# Reading the interface between a minibinder and a NUDIX hydrolase

The target is a NUDIX hydrolase, from an enzyme family best known for cleaving nucleoside diphosphate derivatives. Its binding site spreads across several strands and the neighboring loops and helices, mixing aromatic side chains with many charged ones.

Target sequence: MSEPSVRPPESRQRHRATQETSAGGLVVRTVDGRADGALIGRLDRRGRLRWSLPKGHVERGETTEQAAVREVAEETGISGRITARLGSVEYSFTAQGKRIHKRVHHFLMVALDDELSDADVEVTEVAWVPLAEMNHRLAYAGERRLARRAVELLANTA

The binder is a 63-residue miniprotein with an N-terminal loop and three helices.

Starting sequence: MLFFDPENMTDEEAEKLYKKFLEYVEKSGVKLTDEQSARLFLMFLDKGTMTKKRFDKYVKKVQ

Predicted structure:
């Protein structure tokens, strides 16, 4: 049975979608020919350290690029210069009768310094992690996908 | 409490997590519209944790 893309006479929920845009990135340094990315670690409820890319809400008056650089600096202490767009992680769900949509833009960056800082009191740990280890370290599938793209991009420009 | 991956979160998991978030908001005494609450929840999804300091900071951004 073939389903049309529009489902008549299906009841459409006519609630206002809530949309939110965030930005972050993978800032990379190269030391002795090895590329590392800065990751942030936070404890989950079982006390296990979960690694993720720095990211946060795009503020009023910011571009996604500006927010990505700011969030990376705030969470890792690293100043980054964007060299490519990695892509986005998108998800949506319905909760409490509201449609919620989120997009997180991620950028590949070259590190302009390499002194990590955990000045954000809510980050448990900040670390340089070899790009070869990202797929095993990152807690979230979308971020693992973007890290693999970063490896591909860097291999093509090396 | 359920472990959550945003790309693989079902509506049922989202409902449970959002409901727990709304309970936290209620206990805090902060009054938010439905839209403000949803936006605040989405800001927390970026960070994966909810602390009082981050809550206070983000509440100001949605009001």

All structures and effects described here are computed predictions, untested by experiment. Each round mutates the best design so far, and its mutations carry forward only if the design improves.

## The N-terminal loop and helix 2

What happens when Met1→Gln makes the binder's first residue polar? The mutation is predicted to be harmless, and the starting design stays. Met1 rests against the target's Arg45, whereas glutamine finds no lasting partner, which suggests that this contact contributes little.

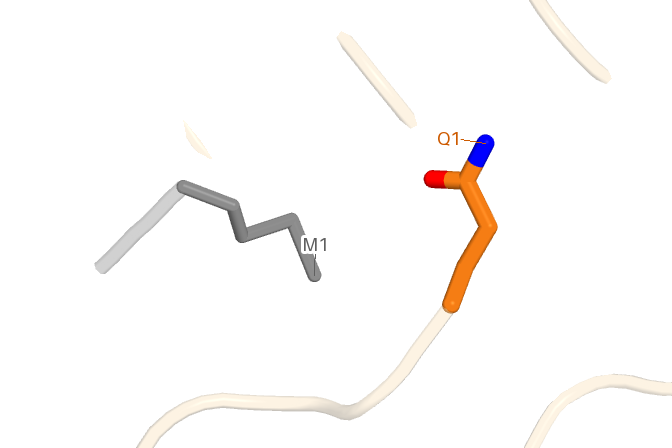
Met1→Gln is shown with the old binder overlaid on the new pose, the old side chain gray and the new one orange; target residues, blue in close-ups, are too distant to appear here. Each close-up shows one of several predicted models, with close polar atoms joined by dashes; only those that persist from model to model count as bonds in the text.

How does the binder respond to Lys16→Tyr in helix 1 together with Leu42→Ser in helix 2? The pair is predicted to strengthen binding and carries forward. Neither residue at position 16 holds a contact with the target. Leu42 lies against the target's Glu20, Ile100 and Lys102. Serine gives up Ile100, keeps Glu20 and the backbone hydrogen bond to Lys102, and adds a side-chain hydrogen bond to that lysine. A small hydroxyl group may suit these charged neighbors, though the two mutations cannot be judged separately.

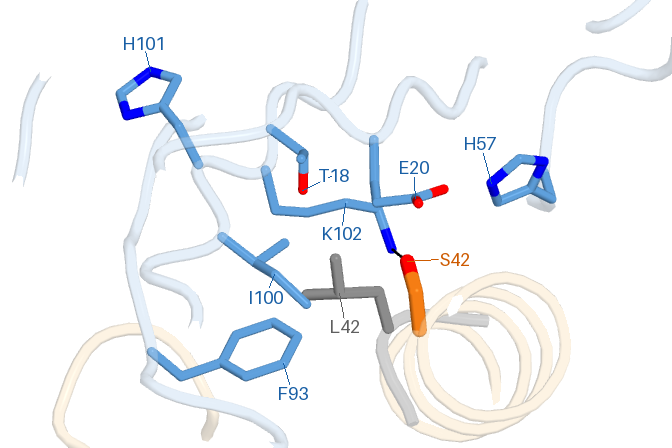
Leu42→Ser is shown among target residues including Glu20, Ile100 and Lys102.

What about Phe3→Ala in the N-terminal loop, with Phe41→Met and Asp46→Tyr in helix 2? This combination is predicted to weaken binding greatly. Asp46 forms a salt bridge with the target's Lys102 and hydrogen bonds with its Ser22 and the backbone of His57. Bulky, uncharged tyrosine trades these for contacts with the target's Lys55 and Tyr91, and the binder shifts. Met41 only grazes the target's Phe93, where Phe41 sits snugly, although Ala3 gains partners. Losing the aspartate's polar network is a plausible cause, but any of the three mutations could contribute.

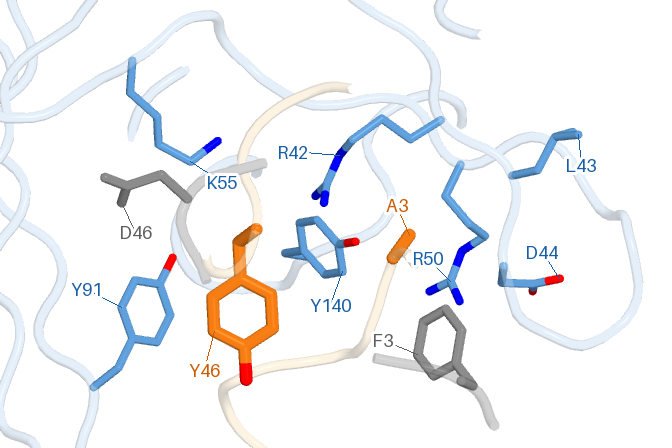
Asp46→Tyr and Phe3→Ala are shown with target residues including Arg42, Arg50, Lys55 and Tyr91.

And if Phe3→Glu is made alone? It is predicted to boost binding and joins the best design so far. Phenylalanine leans on the target's Arg50, while glutamate makes a salt bridge with its Arg45. The binder's Met1 also settles against the target's Arg42, Arg50 and Ser52. An acid probably suits this arginine-rich patch, and removing the ring may make room for Met1.

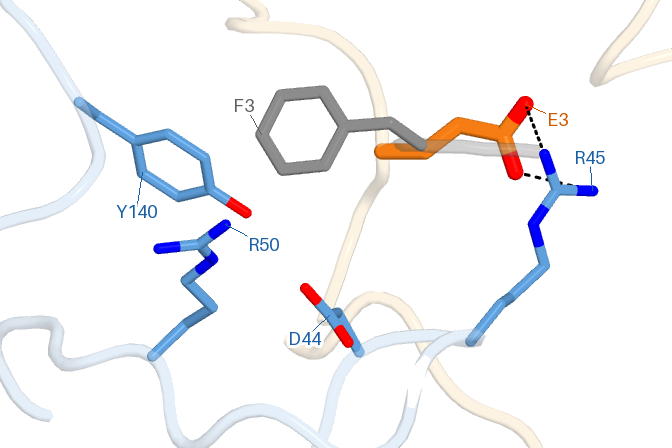
Phe3→Glu is shown beside the target's Asp44, Arg45, Arg50 and Tyr140.

## The loops and the helical face

What comes of two hydrophobic loop mutations, Glu7→Leu and Thr51→Val? They are predicted to be harmful. Leu7 touches the target's Val89, Tyr91 and Tyr140 but cannot reproduce Glu7's salt bridge to Arg145. Valine resembles threonine in shape but lacks the hydroxyl that bonds to the target's Glu122, and that contact disappears. The binder moves, and the added nonpolar contact apparently fails to repay the lost polar ones.

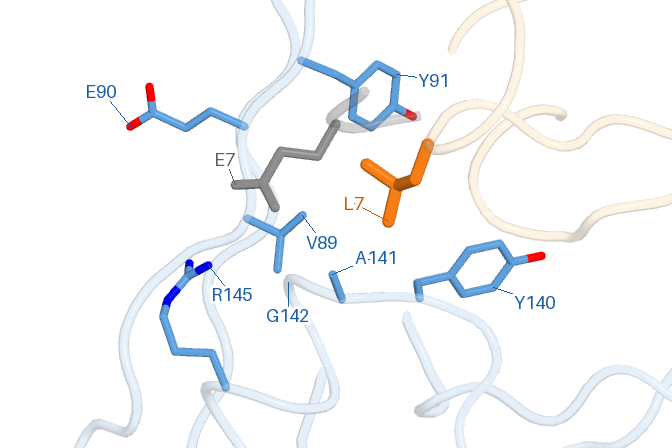
Glu7→Leu is shown with target residues including Val89, Tyr91, Tyr140 and Arg145.

How do Tyr18→Lys in helix 1 and Leu45→Ile in helix 2 fare? Together they are predicted to diminish binding. Tyr18 lies against the target's Ala95 and Gln96 and hydrogen-bonds to the latter, while flexible lysine holds on to neither. Ile45 keeps leucine's partners, the target's Tyr91 and Phe93. The lost tyrosine is therefore the likelier explanation, although isoleucine is also less favorable in a helix.

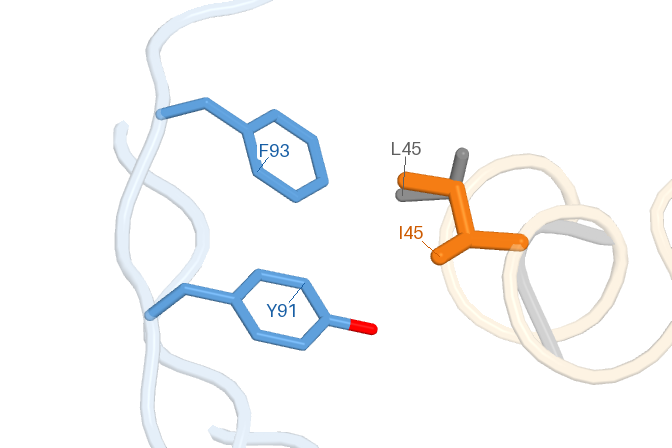
Leu45→Ile is shown next to the target's Tyr91 and Phe93.

What if Asp5→Gly in the N-terminal loop accompanies Met43→Phe in helix 2 and Tyr58→Phe in helix 3? The set is predicted to weaken binding. Asp5 rests on the target's Tyr140 and accepts a hydrogen bond from the backbone of Ala141. Glycine merely brushes Tyr140, and the binder's Met1 leaves its patch around the target's Arg50. Phe43 retains methionine's contact with the target's His57, and position 58 stays off the interface. Removing Asp5 may loosen the loop, but this round does not isolate it.

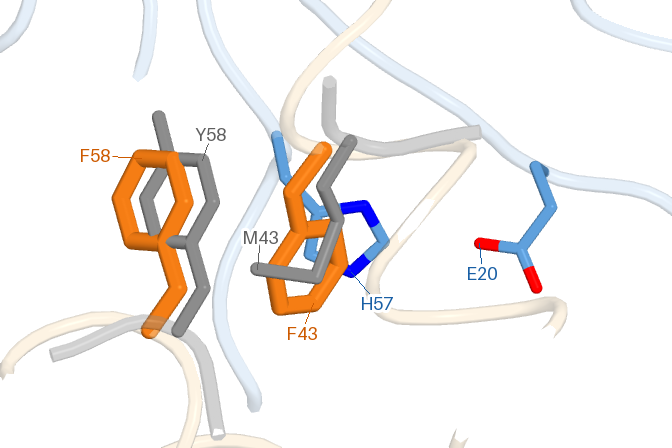
Met43→Phe and Tyr58→Phe are shown with the target's Glu20 and His57.

What follows from Met1→Tyr and Met9→Arg in the N-terminal loop, plus Arg54→Asn in helix 3? The three are predicted to be very harmful. Tyr1 lies on the target's Arg45, abandoning Met1's place among Arg42, Arg50, Ser52 and Tyr140. Neutral Asn54 loses arginine's salt bridges to the target's Asp120 and Glu122. Arg9 keeps contact with the target's Tyr91 and adds a hydrogen bond to the backbone of Ser92, seemingly too little to offset the losses.

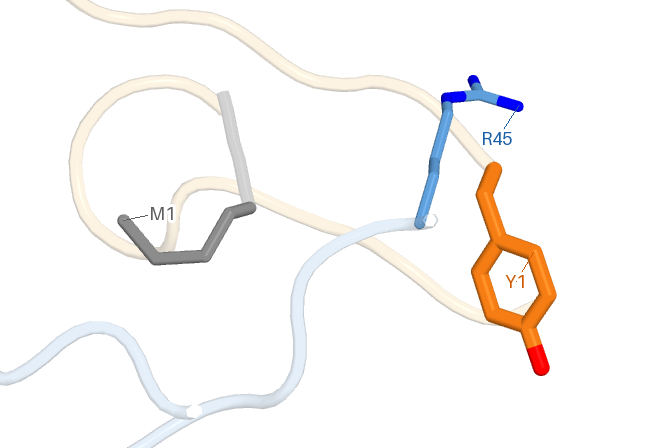
Met1→Tyr is shown near the target's Arg45, with the old binder overlaid on the new pose.

## Helix 2 and the flanking segments

Does anything change with Asn8→Asp in the N-terminal loop, Glu15→Tyr in helix 1 and Ser37→Ile in helix 2? This trio is predicted to be helpful, and all three carry forward. Asn8 only skims the target's Ala141, and Asp8, Glu15 and Tyr15 have no lasting partners in these two designs. Ile37 reaches the target's Gln96, which the smaller serine does not, and the binder's Asp34 gains a hydrogen bond to the same residue. A closer fit around Gln96 may explain the gain, though the other mutations could act indirectly.

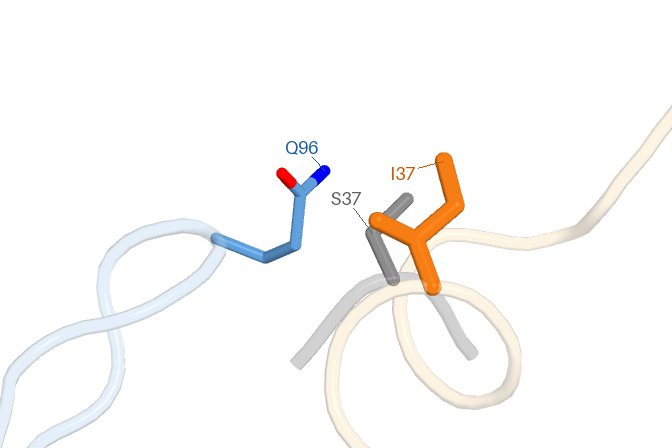
Ser37→Ile is shown beside the target's Gln96.

What about Glu35→Asp and Met43→Tyr in helix 2, with Thr49→Ser in the following loop? They are predicted to diminish binding. Asp35 keeps the negative charge but loses the salt bridge to the target's Lys98, probably because it is shorter. Tyr43 still meets the target's His57, and position 49 remains marginal. The binder also shifts, so both the lost bridge and the added bulk may matter.

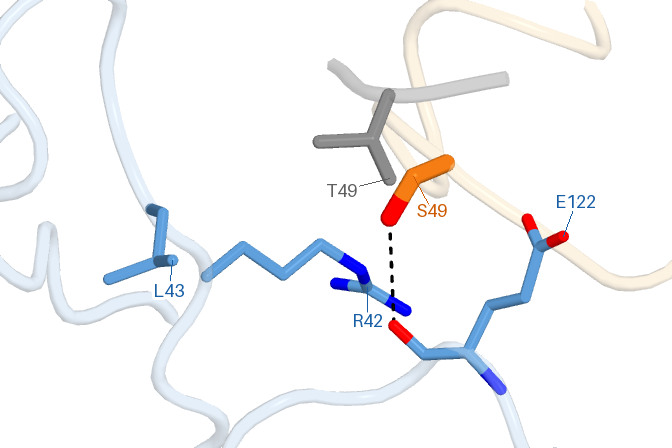
Thr49→Ser is shown with the target's Arg42, Leu43 and Glu122.

How does Met43→Tyr behave alongside Asp5→Glu? The pair is predicted to be harmful. Position 43 keeps its contact with the target's His57, but Glu5 loses aspartate's hold on the target's Tyr140 and Ala141. The binder repositions and its Met1 is dislodged. Side-chain length may matter at position 5 even when charge is preserved.

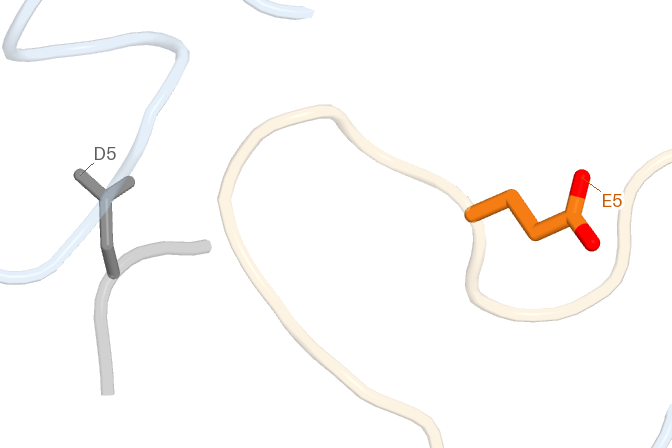
Asp5→Glu is shown with the old binder overlaid on the new pose and no target residue near enough to draw.

What if Asp5→Glu comes instead with Met50→Leu, in the loop after helix 2, and Tyr58→Phe? These are predicted to weaken binding sharply. Positions 50 and 58 have no stable target contacts before or after. Glu5 again loses aspartate's partners, and as the binder shifts, its Asp8 takes over the target's Tyr140 and Ala141 while Met1 slips off its patch. The loop appears out of register, though changes within the binder's fold could add to the damage.

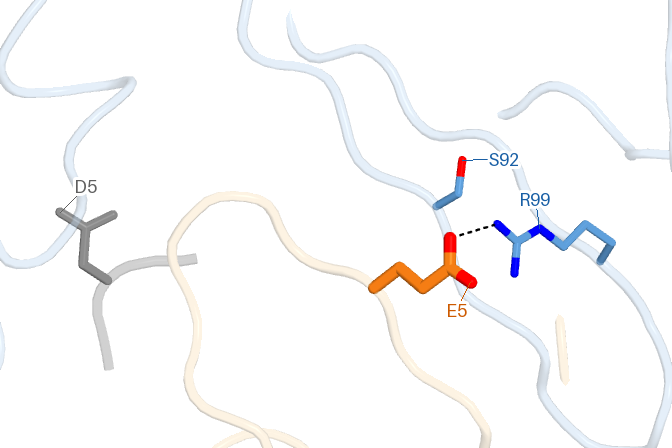
Asp5→Glu is shown with the target's Ser92 and Arg99, the old binder overlaid on the new pose.

What do Met43→Tyr and Met50→Leu do with Asp5 left in place? They are predicted to diminish binding. Their own contacts do not explain why: position 43 still touches the target's His57, and position 50 still has no steady partner. The pose changes, however, separating the binder's Met9 from the target's Tyr91 and breaking the salt bridge from Asp11 to the target's Arg99.

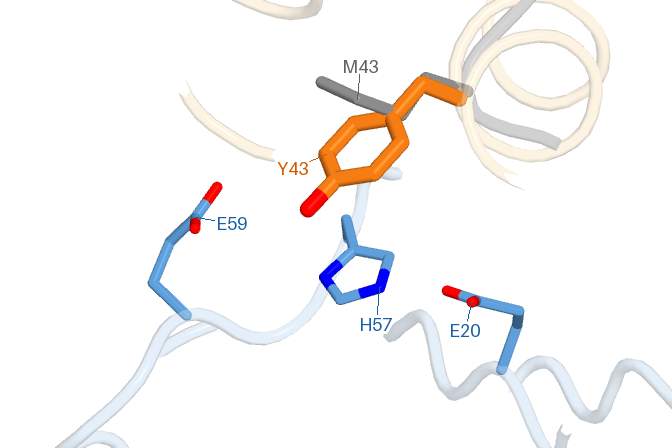
Met43→Tyr is shown near the target's Glu20, His57 and Glu59.

## The arginine patch and the target's Glu122

How does Met1→Gln fare now that the N-terminus sits differently? It is again predicted to be harmless, and methionine stays. Glutamine keeps the contacts with the target's Arg42, Leu43 and Arg50, loses Tyr140, and adds hydrogen bonds to Ser52 and the backbone of Arg50. Polar bonds seem to substitute about evenly for nonpolar contact.

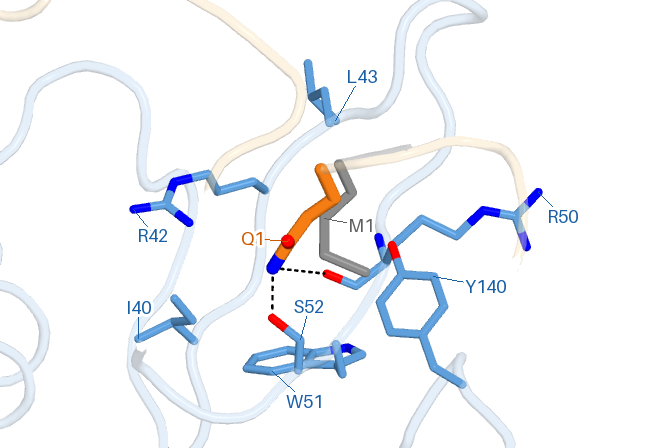
Met1→Gln is shown among target residues including Arg42, Leu43, Arg50 and Ser52.

Does Thr51→Ser, in the loop before helix 3, make a difference? It is predicted to leave binding about the same and is not kept. In the best design so far, Thr51 simply rests against the target's Glu122. Serine does likewise and adds a hydrogen bond, so the methyl group looks dispensable and the extra bond brings no clear gain.

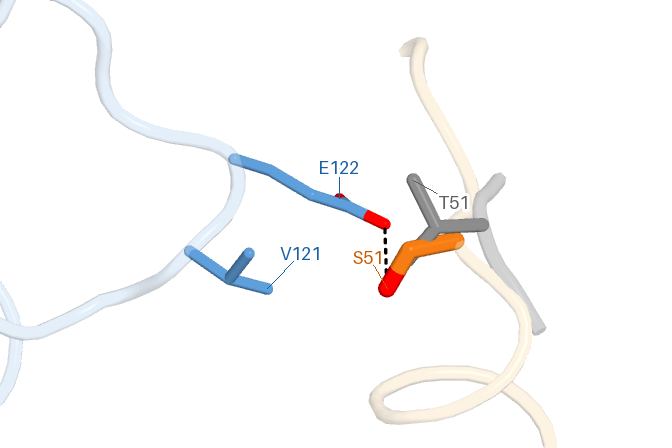
Thr51→Ser is shown beside the target's Val121 and Glu122.

What happens when Glu3→Tyr returns a ring to position 3? This single mutation is predicted to diminish binding severely. Both side chains touch the target's Arg45, and Glu3 no longer shows a salt bridge at this stage, so the local contacts explain little. With tyrosine, however, the binder shifts and Met1 loses the target's Arg42, Arg50 and Ser52. Met1 also lacks those contacts when position 3 is phenylalanine, suggesting that a ring here interferes with seating the N-terminus.

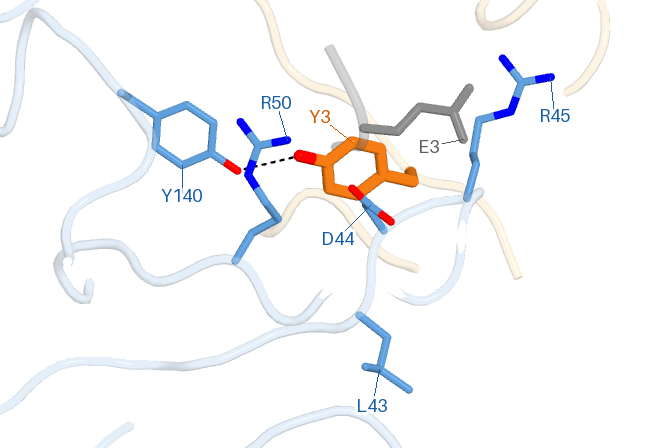
Glu3→Tyr is shown with target residues including Asp44, Arg45 and Arg50, the old binder overlaid on the new pose.

## The whole interface

The best design overall combines Phe3→Glu, Asn8→Asp, Glu15→Tyr, Lys16→Tyr, Ser37→Ile and Leu42→Ser. Together these are predicted to strengthen binding greatly over the start.

Final sequence: MLEFDPEDMTDEEAYYLYKKFLEYVEKSGVKLTDEQIARLFSMFLDKGTMTKKRFDKYVKKVQ

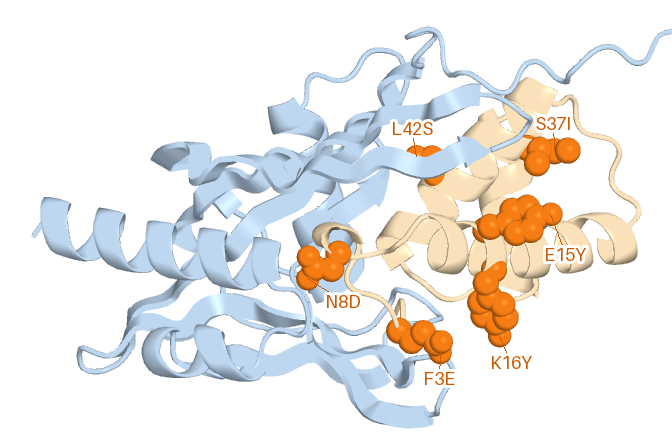
The final complex is shown with the target pale blue, the binder pale orange and the side chains that differ from the start as orange spheres.

The predictions favor a binder whose N-terminal loop lies closely along the target's arginine patch and Tyr140. The clearest preference is for glutamate over an aromatic ring at position 3. Position 1 accepts a flexible methionine or glutamine, and position 51, opposite the target's Glu122, accepts threonine or serine.

Other preferences come from combined mutations and are less certain. On the polar side, they favor a short Asp5 at the target's Ala141 backbone, Glu7 facing its Arg145, Glu35 reaching its Lys98, and small Ser42 with acidic Asp46 around its Lys102. For close packing, they favor Phe41 and Leu45 on the target's Phe93, and Tyr18 and Ile37 around its Gln96. They argue against rings at binder positions 1, 3, 43 and 46, against resizing well-placed acids, and against trading polar contacts for hydrophobic bulk.